The target is the type VI secretion system protein VasD, from Acidiphilium.

Target sequence: MKRLILALPLLLAACGGAPPPPPPATLALTIIGGATQNADATGTAEPVAVRIYPLAASGKFNAADPYSLMSHASTVLGTDLAGPSDQVIVPPGATVHLDRRLPDGAQALGIAVLFRAIDQAQWRLLAPLTPHKPNDLVLRLNGVTAKLVPNIKKG

Starting minibinder sequence: SIFERILNGEKVSELNKLSDEEKDELIEKLKKEFEEKGFLEPAPNGFVYAIDKKQIVILDTTRKKIYPFKLQ

This is the structural model for those sequences.
């Protein structure tokens, strides 16, 4: 009679405690500055500030003017703001990166690009965020236009 | 008055005459004033603040440049 040493108890012992909590969402934002972005009156390209707002809801962001988003975002967005705003300066033709842990409850990323000719600019964007996952976004700046572009990246 | 002209959004040709040390001192003075007023927003490569309802100043600490402009 073959007595099998039962390895099955060792398999049962490998089942540990409660499952770990889900990971936080993360943001990896790549911003590609254009060689002709944000030109002054002489046609010289200028840097821009790109501001980001982790949002629980988008209504107040969509209604806000660019000045209030610059200077009074917490007041204007109130509880729609899920966590601290942030920003980066993008020189013409530069590629810059912004990596952040996203706050709980962020459903969308509000993006504001402070172009000189803001009344004629596509300066406001929303990107949906996936909770508990990496969020890889690419923003391209050209002239007075900011666009989110597809980013194919392994998770 | 360079400080005051920058705060009014004027493009100041005299900035090209400043040494790198003088540019650093001007940037630090502007940063300190706006920190005291609560308007300054940091970035990895500098500082950004709003003056009035339409003025932005970018303090680029990497290139040692000041970019005042009006939103239009």
């Amino acid at each position: 009679m073959k007595r099998l040493i039962l390895a099955l108890p060792l398999l049962l012992a490998a089942c540990g405690g409660a499952p770990p909590p889900p990971p936080p969402a993360t943001l990896a934002l790549t911003i590609i500055g254009g060689a002709t972005q944000n030109a002054d009156a002489t046609g010289t390209a200028e840097p821009v500030a790109v501001r980001i707002y982790p949002l629980a809801a988008s209504g107040k962001f969509n209604a806000a003017d660019p000045y209030s988003l610059m200077s009074h975002a917490s007041t204007v967005l109130g509880t729609d703001l899920a966590g601290p705003s942030d920003q980066v300066i993008v020189p013409p033709g530069a590629t810059v990166h912004l990596d952040r842990r996203l706050p709980d409850g962020a459903q969308a990323l509000g993006i504001a690009v402070l172009f000189r000719a803001i009344d004629q600019a596509q300066w406001r964007l929303l990107a949906p965020l996936t909770p508990h996952k990496p969020n890889d976004l690419v923003l391209r700046l050209n002239g007075v236009t900011a666009k989110l572009v597809p980013n194919i990246k392994k998770g | 008055s360079i400080f005051e002209r920058i705060l009014n959004g004027e493009k100041v040709s005299e900035l090209n005459k400043l040494s790198d040390e003088e540019k650093d001192e001007l940037i630090e003075k502007l940063k300190k004033e706006f920190e005291e007023k609560g308007f300054l927003e940091p970035a990895p490569n500098g500082f950004v603040y709003a003056i009035d309802k339409k003025q932005i100043v970018i303090l680029d600490t990497t290139r040692k440049k000041i970019y005042p402009f009006k939103l239009q």

Every structure and binding outcome described here is a computational prediction, not a measurement.

## Design 1: P44F

Binder Pro44 sits in a loop and rests against the target's Val88. The P44F edit sharply decreases the binder's predicted affinity, so the starting design remains the running best.

The variant cannot be placed reliably on VasD. Proline restricts the backbone, and a bulky, more flexible phenylalanine may spoil the shape of this loop.

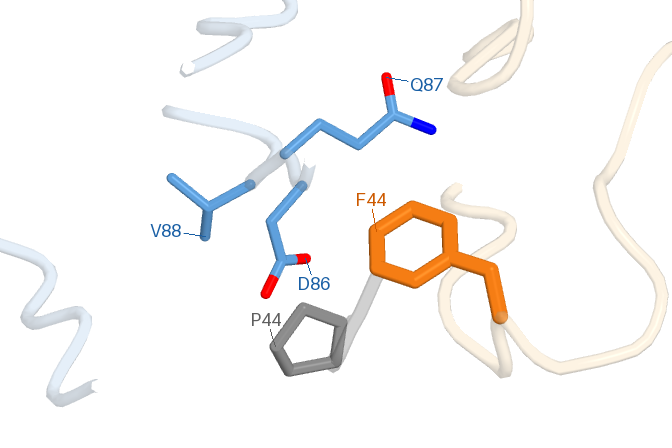
P44F overlaid on the earlier pose near target Asp86, Gln87 and Val88, with the old side chain gray, the new one orange and target residues blue. Dashes in these pictures mark polar contacts in a single prediction; only those that persist from model to model count as bonds in the text.

## Design 2: N16D

Asn16, in the binder's second helix, has no lasting contact with VasD. The predicted call on N16D: better, and the edit is carried forward.

Asp16 makes no steady contact either, but the binder shifts. Its Phe47 now meets target Ile89 and Pro91, and its Tyr49 meets target Ala49. Binder Glu41 loses a backbone hydrogen bond to target Gln87, Ala43 leaves that same glutamine, and Asn45 loses its hydrogen bond to the target's Ile89 backbone. The new aromatic packing may outweigh these losses, though the contacts do not explain why the edit causes the shift.

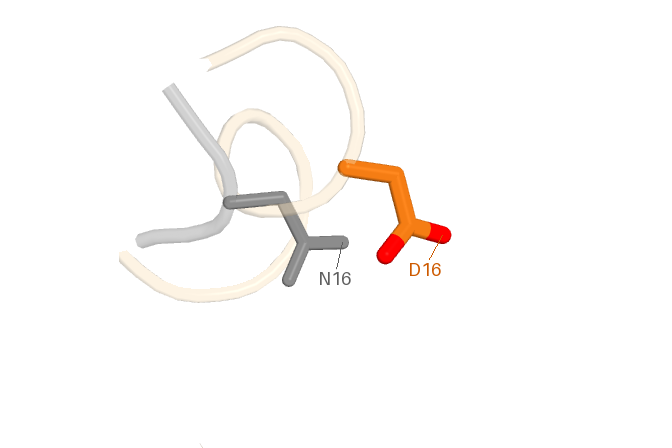
N16D, with no target residue near enough to show.

## Design 3: R63V

Arg63, in a binder loop, only grazes target Pro91. Predicted affinity following R63V turns out lower than that of the running best.

Val63 finds no steady partner, and the binder moves. Its Lys11 gains salt bridges to target Asp40 and Glu46, and its Phe39 reaches target Ser71, but the Phe47 and Tyr49 contacts gained with N16D disappear. Trading that packing for salt bridges seems a poor bargain.

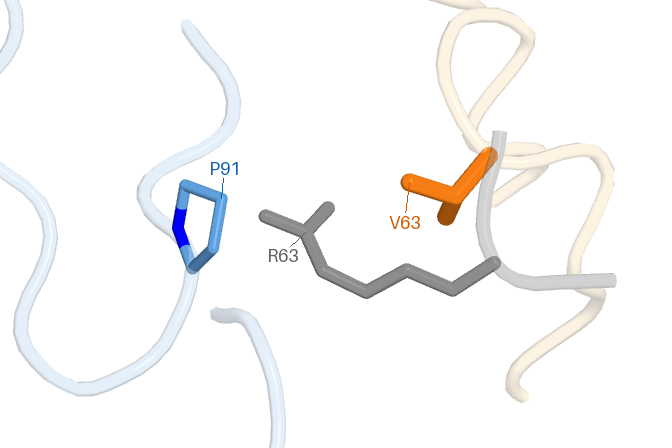
R63V beside target Pro91.

## Design 4: I58F

Ile58, on the binder's second strand, nestles against target Pro47 and Ile89. The I58F edit greatly decreases modelled affinity.

No dependable complex emerges. The space between those target residues probably suits a compact, branched side chain and cannot take a rigid ring, however hydrophobic.

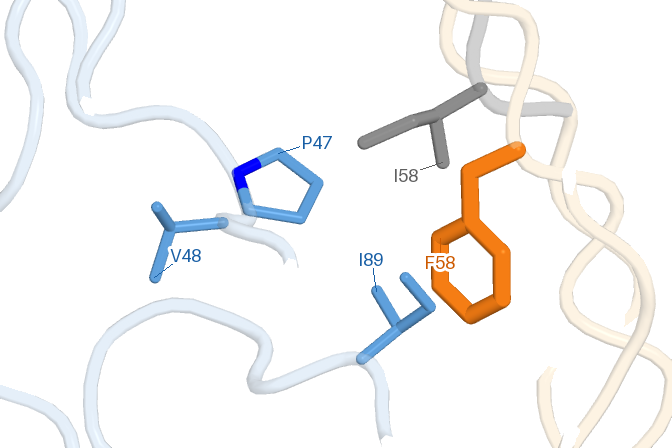
I58F with target Pro47, Val48 and Ile89.

## Design 5: F47I

Phe47, on the binder's first strand, lies against target Ile89 and Pro91. The computed call on F47I: worse.

Ile47 only brushes target Ile89, and as the binder shifts, its Tyr49 leaves target Ala49, Gln87 and Ile89. The binder's Lys11 and Phe39 contacts seen with R63V return without making up the loss. The broad ring at position 47 likely helps hold the whole strand in place.

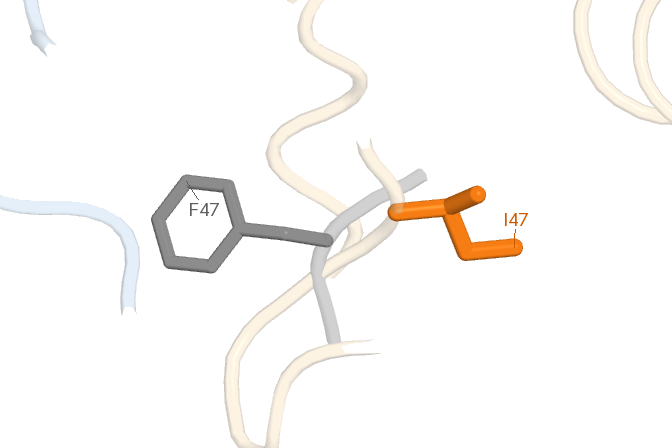
F47I with the old binder overlaid on the new pose and no target residue close enough to draw.

## Design 6: E41M

Glu41, in a binder loop, forms a salt bridge with target Arg51. Predicted affinity following E41M turns out about unchanged, and the running best keeps its glutamate.

Met41 leans on target Gln87 instead. Binder Tyr49 loses touch with that glutamine, while binder Lys11 pairs with target Asp40 and Glu46. Either the Arg51 salt bridge contributes little, or the new contacts roughly replace it.

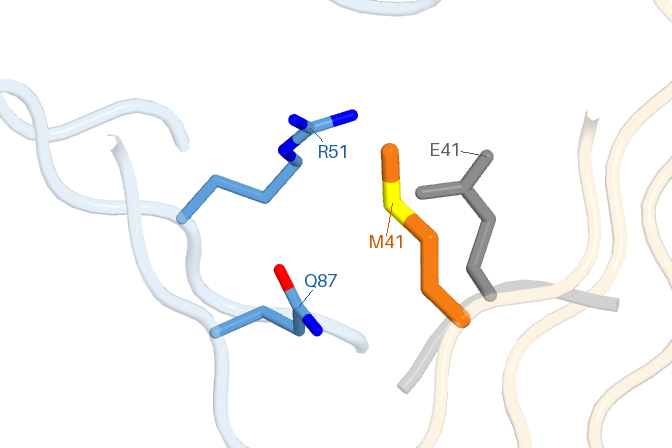
E41M with target Arg51 and Gln87.

## Design 7: F69E

Phe69, on the binder's third strand, rests on target Arg116. The F69E edit causes a large drop in predicted affinity.

The binder no longer has a well-defined position on VasD. Glutamate might seem a natural partner for arginine, but arginine also offers a flat guanidinium group and a hydrocarbon stem for a ring to lie against. That packing appears to matter more here than opposite charge.

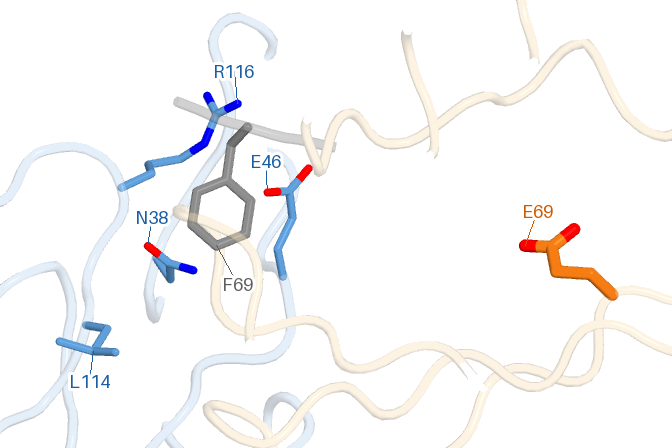
F69E overlaid on the earlier pose, with target Asn38, Glu46, Leu114 and Arg116.

## Design 8: Y67K

The binder's Tyr67, also on the third strand, sits against target Glu46 and Pro47. The predicted call on Y67K: far worse.

The modelled complex is too uncertain to show new contacts. Aromatic rings often stack well on proline, and a flexible lysine probably cannot replace that surface, even with a glutamate nearby to attract it.

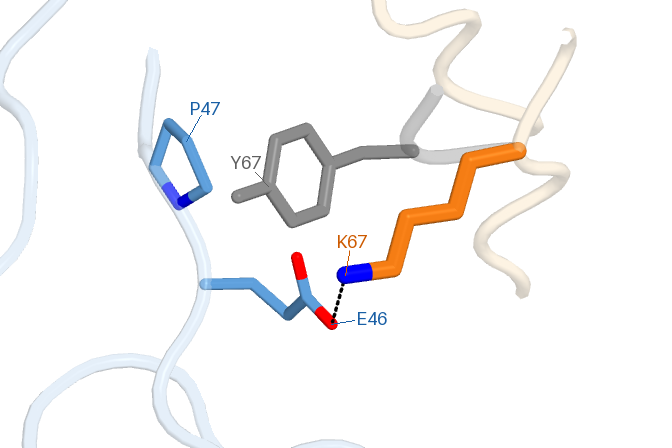
Y67K with target Glu46 and Pro47.

## Design 9: I51P

Ile51, on the binder's first strand, touches target Met70. Computed affinity following I51P turns out much lower.

No convincing binding arrangement is found. Proline lacks the backbone NH that strands use to pair, so the edit may distort the sheet as well as disturb a hydrophobic contact.

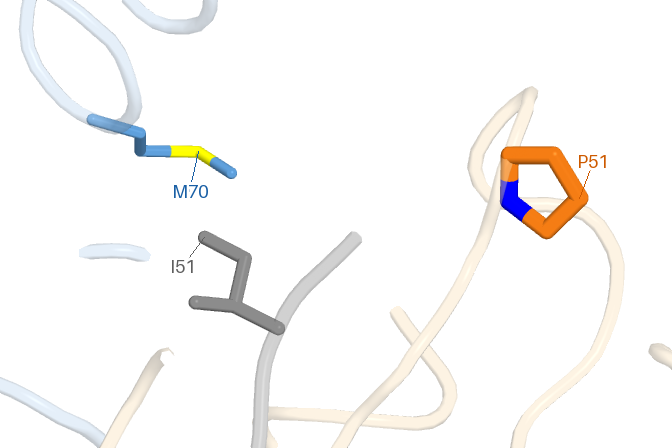
I51P overlaid on the earlier pose beside target Met70.

## Design 10: I51W

This edit swaps the same binder isoleucine, next to target Met70, for tryptophan. I51W decreases the binder's predicted affinity.

The binder docks differently, with Trp51 making only a glancing contact with target Ile89. Tryptophan is comfortable in strands, which may be why it costs less than proline, but it seems too large for the spot beside Met70.

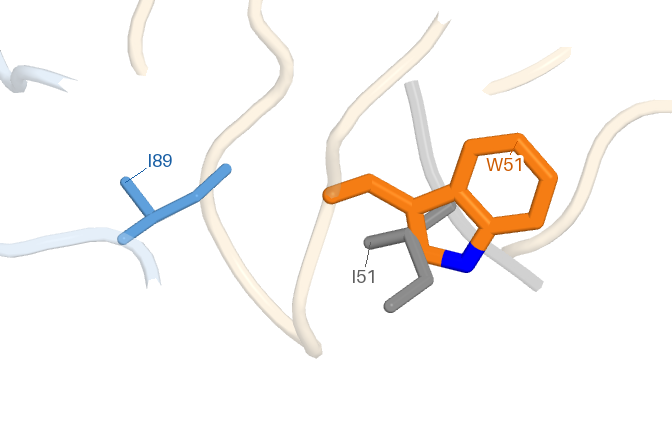
I51W near target Ile89, with the old binder overlaid on the new pose.

## Design 11: Y49F

Tyr49, on the binder's first strand, covers target Ala49, Gln87 and Ile89. The modelled call on Y49F: better, making N16D/Y49F the running best.

Phe49 keeps the same partners, and binder Ile56 gains a contact with target Leu114. The edit removes only a hydroxyl group. Burying a hydroxyl without a hydrogen-bond partner is costly, so a fully nonpolar side chain plausibly sits more easily on this largely hydrophobic patch.

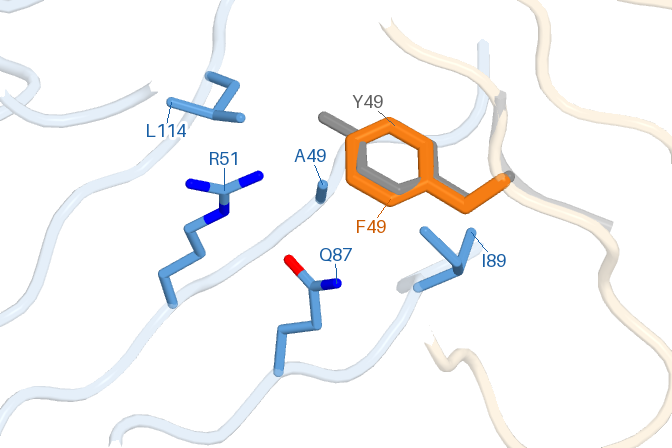
Y49F with target Ala49, Arg51, Gln87, Ile89 and Leu114.

## Design 12: Q55L

Gln55, on the binder's second strand, has no consistent contact with VasD. Predicted affinity following Q55L turns out far lower than that of the new running best.

Leu55 does not engage the target either, yet the interface changes. Binder Phe47 leaves target Ile89 and Pro91, binder Glu41 exchanges its salt bridge with target Arg51 for a backbone hydrogen bond to Gln87, and binder Phe39 reaches target Ser71 and His72. Losing the Phe47 packing may contribute, but how the edit brings that about is unclear.

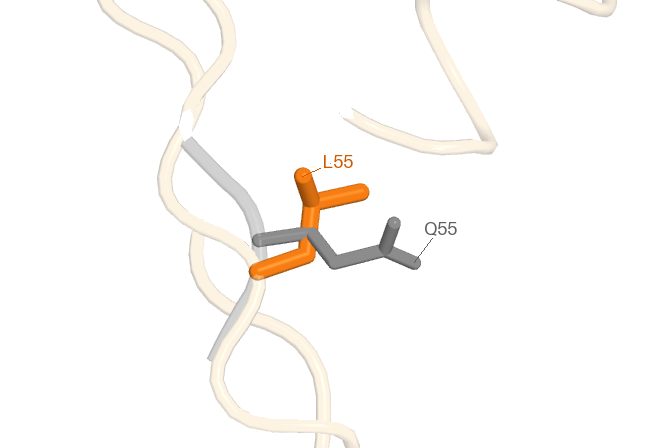
Q55L, with no target residue within drawing range.

## Design 13: A43K

Ala43, in a binder loop, lightly touches target Ile89. The A43K edit steeply decreases expected affinity.

Lys43 lies along target Gln87 and Ile89, but its neighbors pay for it: binder Pro42 loses its backbone hydrogen bond to target Gln87, and Pro44 comes off target Val88. The longer side chain probably pries the loop away.

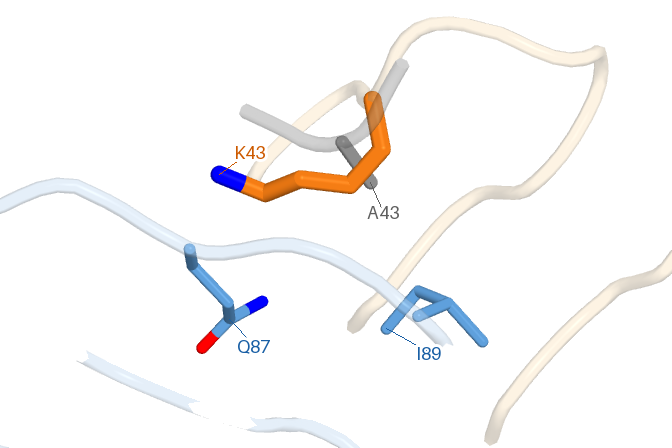
A43K with target Gln87 and Ile89.

## Design 14: F49V

In the running best, binder Phe49 spans target Ala49, Gln87 and Ile89. The predicted call on F49V: no real difference, so phenylalanine stays.

Val49 keeps only target Ile89, while binder Leu71 gains a contact with target Ile118, which may compensate. Taken with Y49F, this suggests that being nonpolar matters more at position 49 than having a ring.

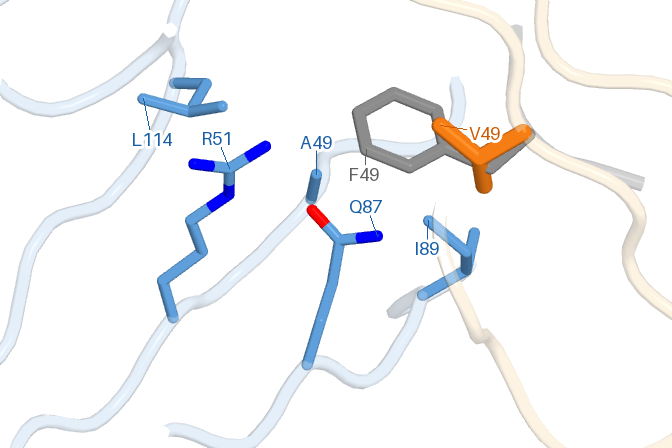
F49V with target Ala49, Arg51, Gln87, Ile89 and Leu114.

## Design 15: P44Y

Binder Pro44 still rests on target Val88, and here it becomes tyrosine. Modelled affinity following P44Y turns out much lower.

Tyr44 keeps the Val88 contact and forms a backbone-to-backbone hydrogen bond with target Gln87. Binder Ala43 and Val48 also meet that glutamine, and Ala43 settles on target Ile89. However, binder Phe47 loses target Ile89 and Pro91, and Phe49 loses target Ala49. As with P44F, replacing proline with a large ring likely reshapes the loop, here at the expense of the strand that follows.

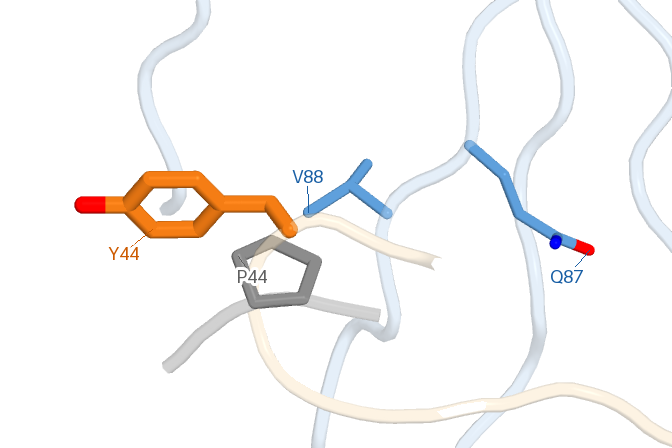
P44Y with target Gln87 and Val88.

## Design 16: Y67M

Methionine replaces the binder's Tyr67, the strand residue lying on target Glu46 and Pro47. The Y67M edit greatly decreases predicted affinity.

The binder's placement becomes uncertain. Since nonpolar methionine and charged lysine both fare badly, the important feature is probably tyrosine's flat ring, although neither edit separates the ring from its hydroxyl.

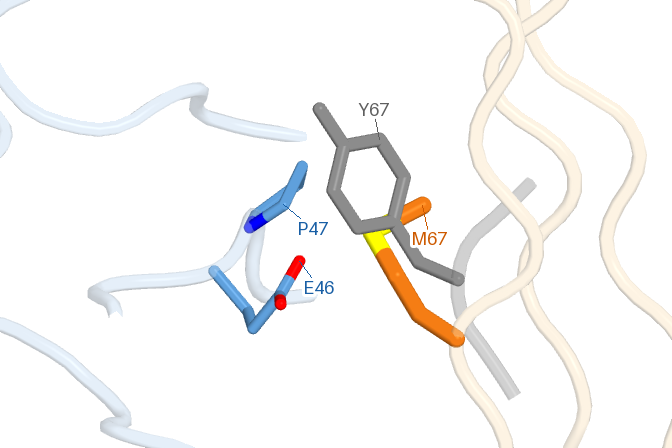
Y67M with target Glu46 and Pro47.

## Design 17: F69K

Binder Phe69, the strand residue against target Arg116, becomes lysine. The computed call on F69K: far worse.

The prediction settles on no reliable complex. Lysine could be repelled by the arginine, but glutamate also does badly here, so loss of the hydrophobic ring is the simpler explanation for both.

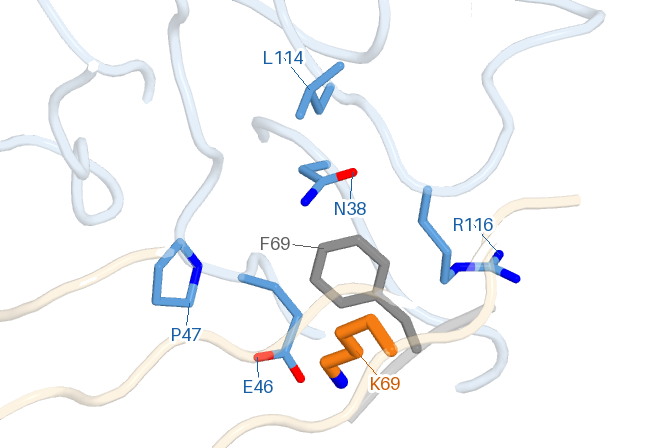
F69K with target Asn38, Glu46, Pro47, Leu114 and Arg116.

## Design 18: L71R

Leu71, in the binder's C-terminal loop, tucks among the target's Tyr67, Met70 and Arg116. Predicted affinity following L71R turns out far lower.

There is no trustworthy bound structure to inspect. Arginine would put a long, charged side chain in a mostly nonpolar spot beside another positive charge, which likely dislodges this end of the binder.

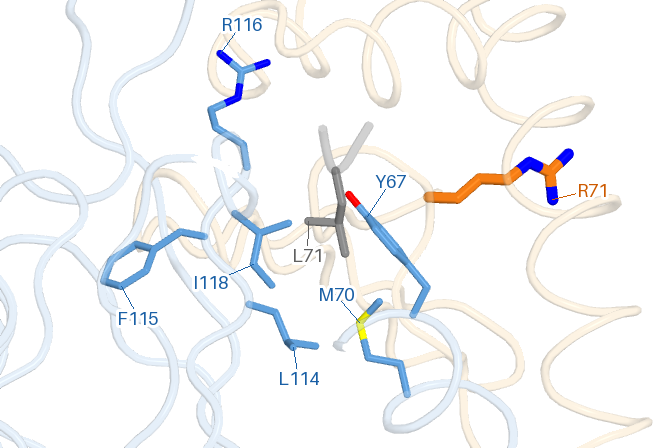
L71R overlaid on the earlier pose, with target Tyr67, Met70, Leu114, Phe115, Arg116 and Ile118.

## What VasD wants from a binder

The best design overall is N16D/Y49F. It is predicted to bind far better than the starting design, with a confidently modelled interface.

Final sequence: SIFERILNGEKVSELDKLSDEEKDELIEKLKKEFEEKGFLEPAPNGFVFAIDKKQIVILDTTRKKIYPFKLQ

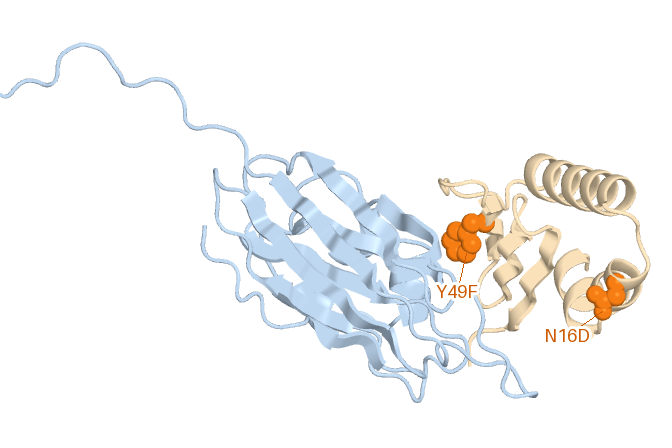
The whole final complex, with VasD pale blue, the binder pale orange and the N16D/Y49F side chains as orange spheres.

The predictions favor a binder that lays well-fitted hydrophobic side chains across VasD from its strands. Around target Ile89, that means a phenylalanine at binder position 47 that also reaches Pro91, a nonpolar residue at 49 (phenylalanine or valine), and a compact isoleucine at 58. Binder Ile51 and Ile56 extend this surface to target Met70 and Leu114.

On the third strand, the predictions favor rings: binder Tyr67 against target Glu46 and Pro47, and binder Phe69 against target Arg116. Beyond them, binder Leu71 fits beside target Tyr67 and Met70. The backbone of binder Gln72 hydrogen-bonds to that of target Arg116, Ile118 and Asp119, though no edit tests this position.

The binder loop along target Gln87 and Val88 fares best with a small alanine at 43 and proline at 44, while position 41 accepts glutamate or methionine. Binder residues with little or no target contact matter too, with Asp16, Gln55 and Arg63 each favored over the alternative tried.

The predictions argue against charges at binder positions 67, 69 and 71, extra bulk at 43, 44, 51 and 58, and proline at strand position 51. They also disfavor changes that pull binder Phe47 off target Ile89 and Pro91, even when new salt bridges or hydrogen bonds appear elsewhere.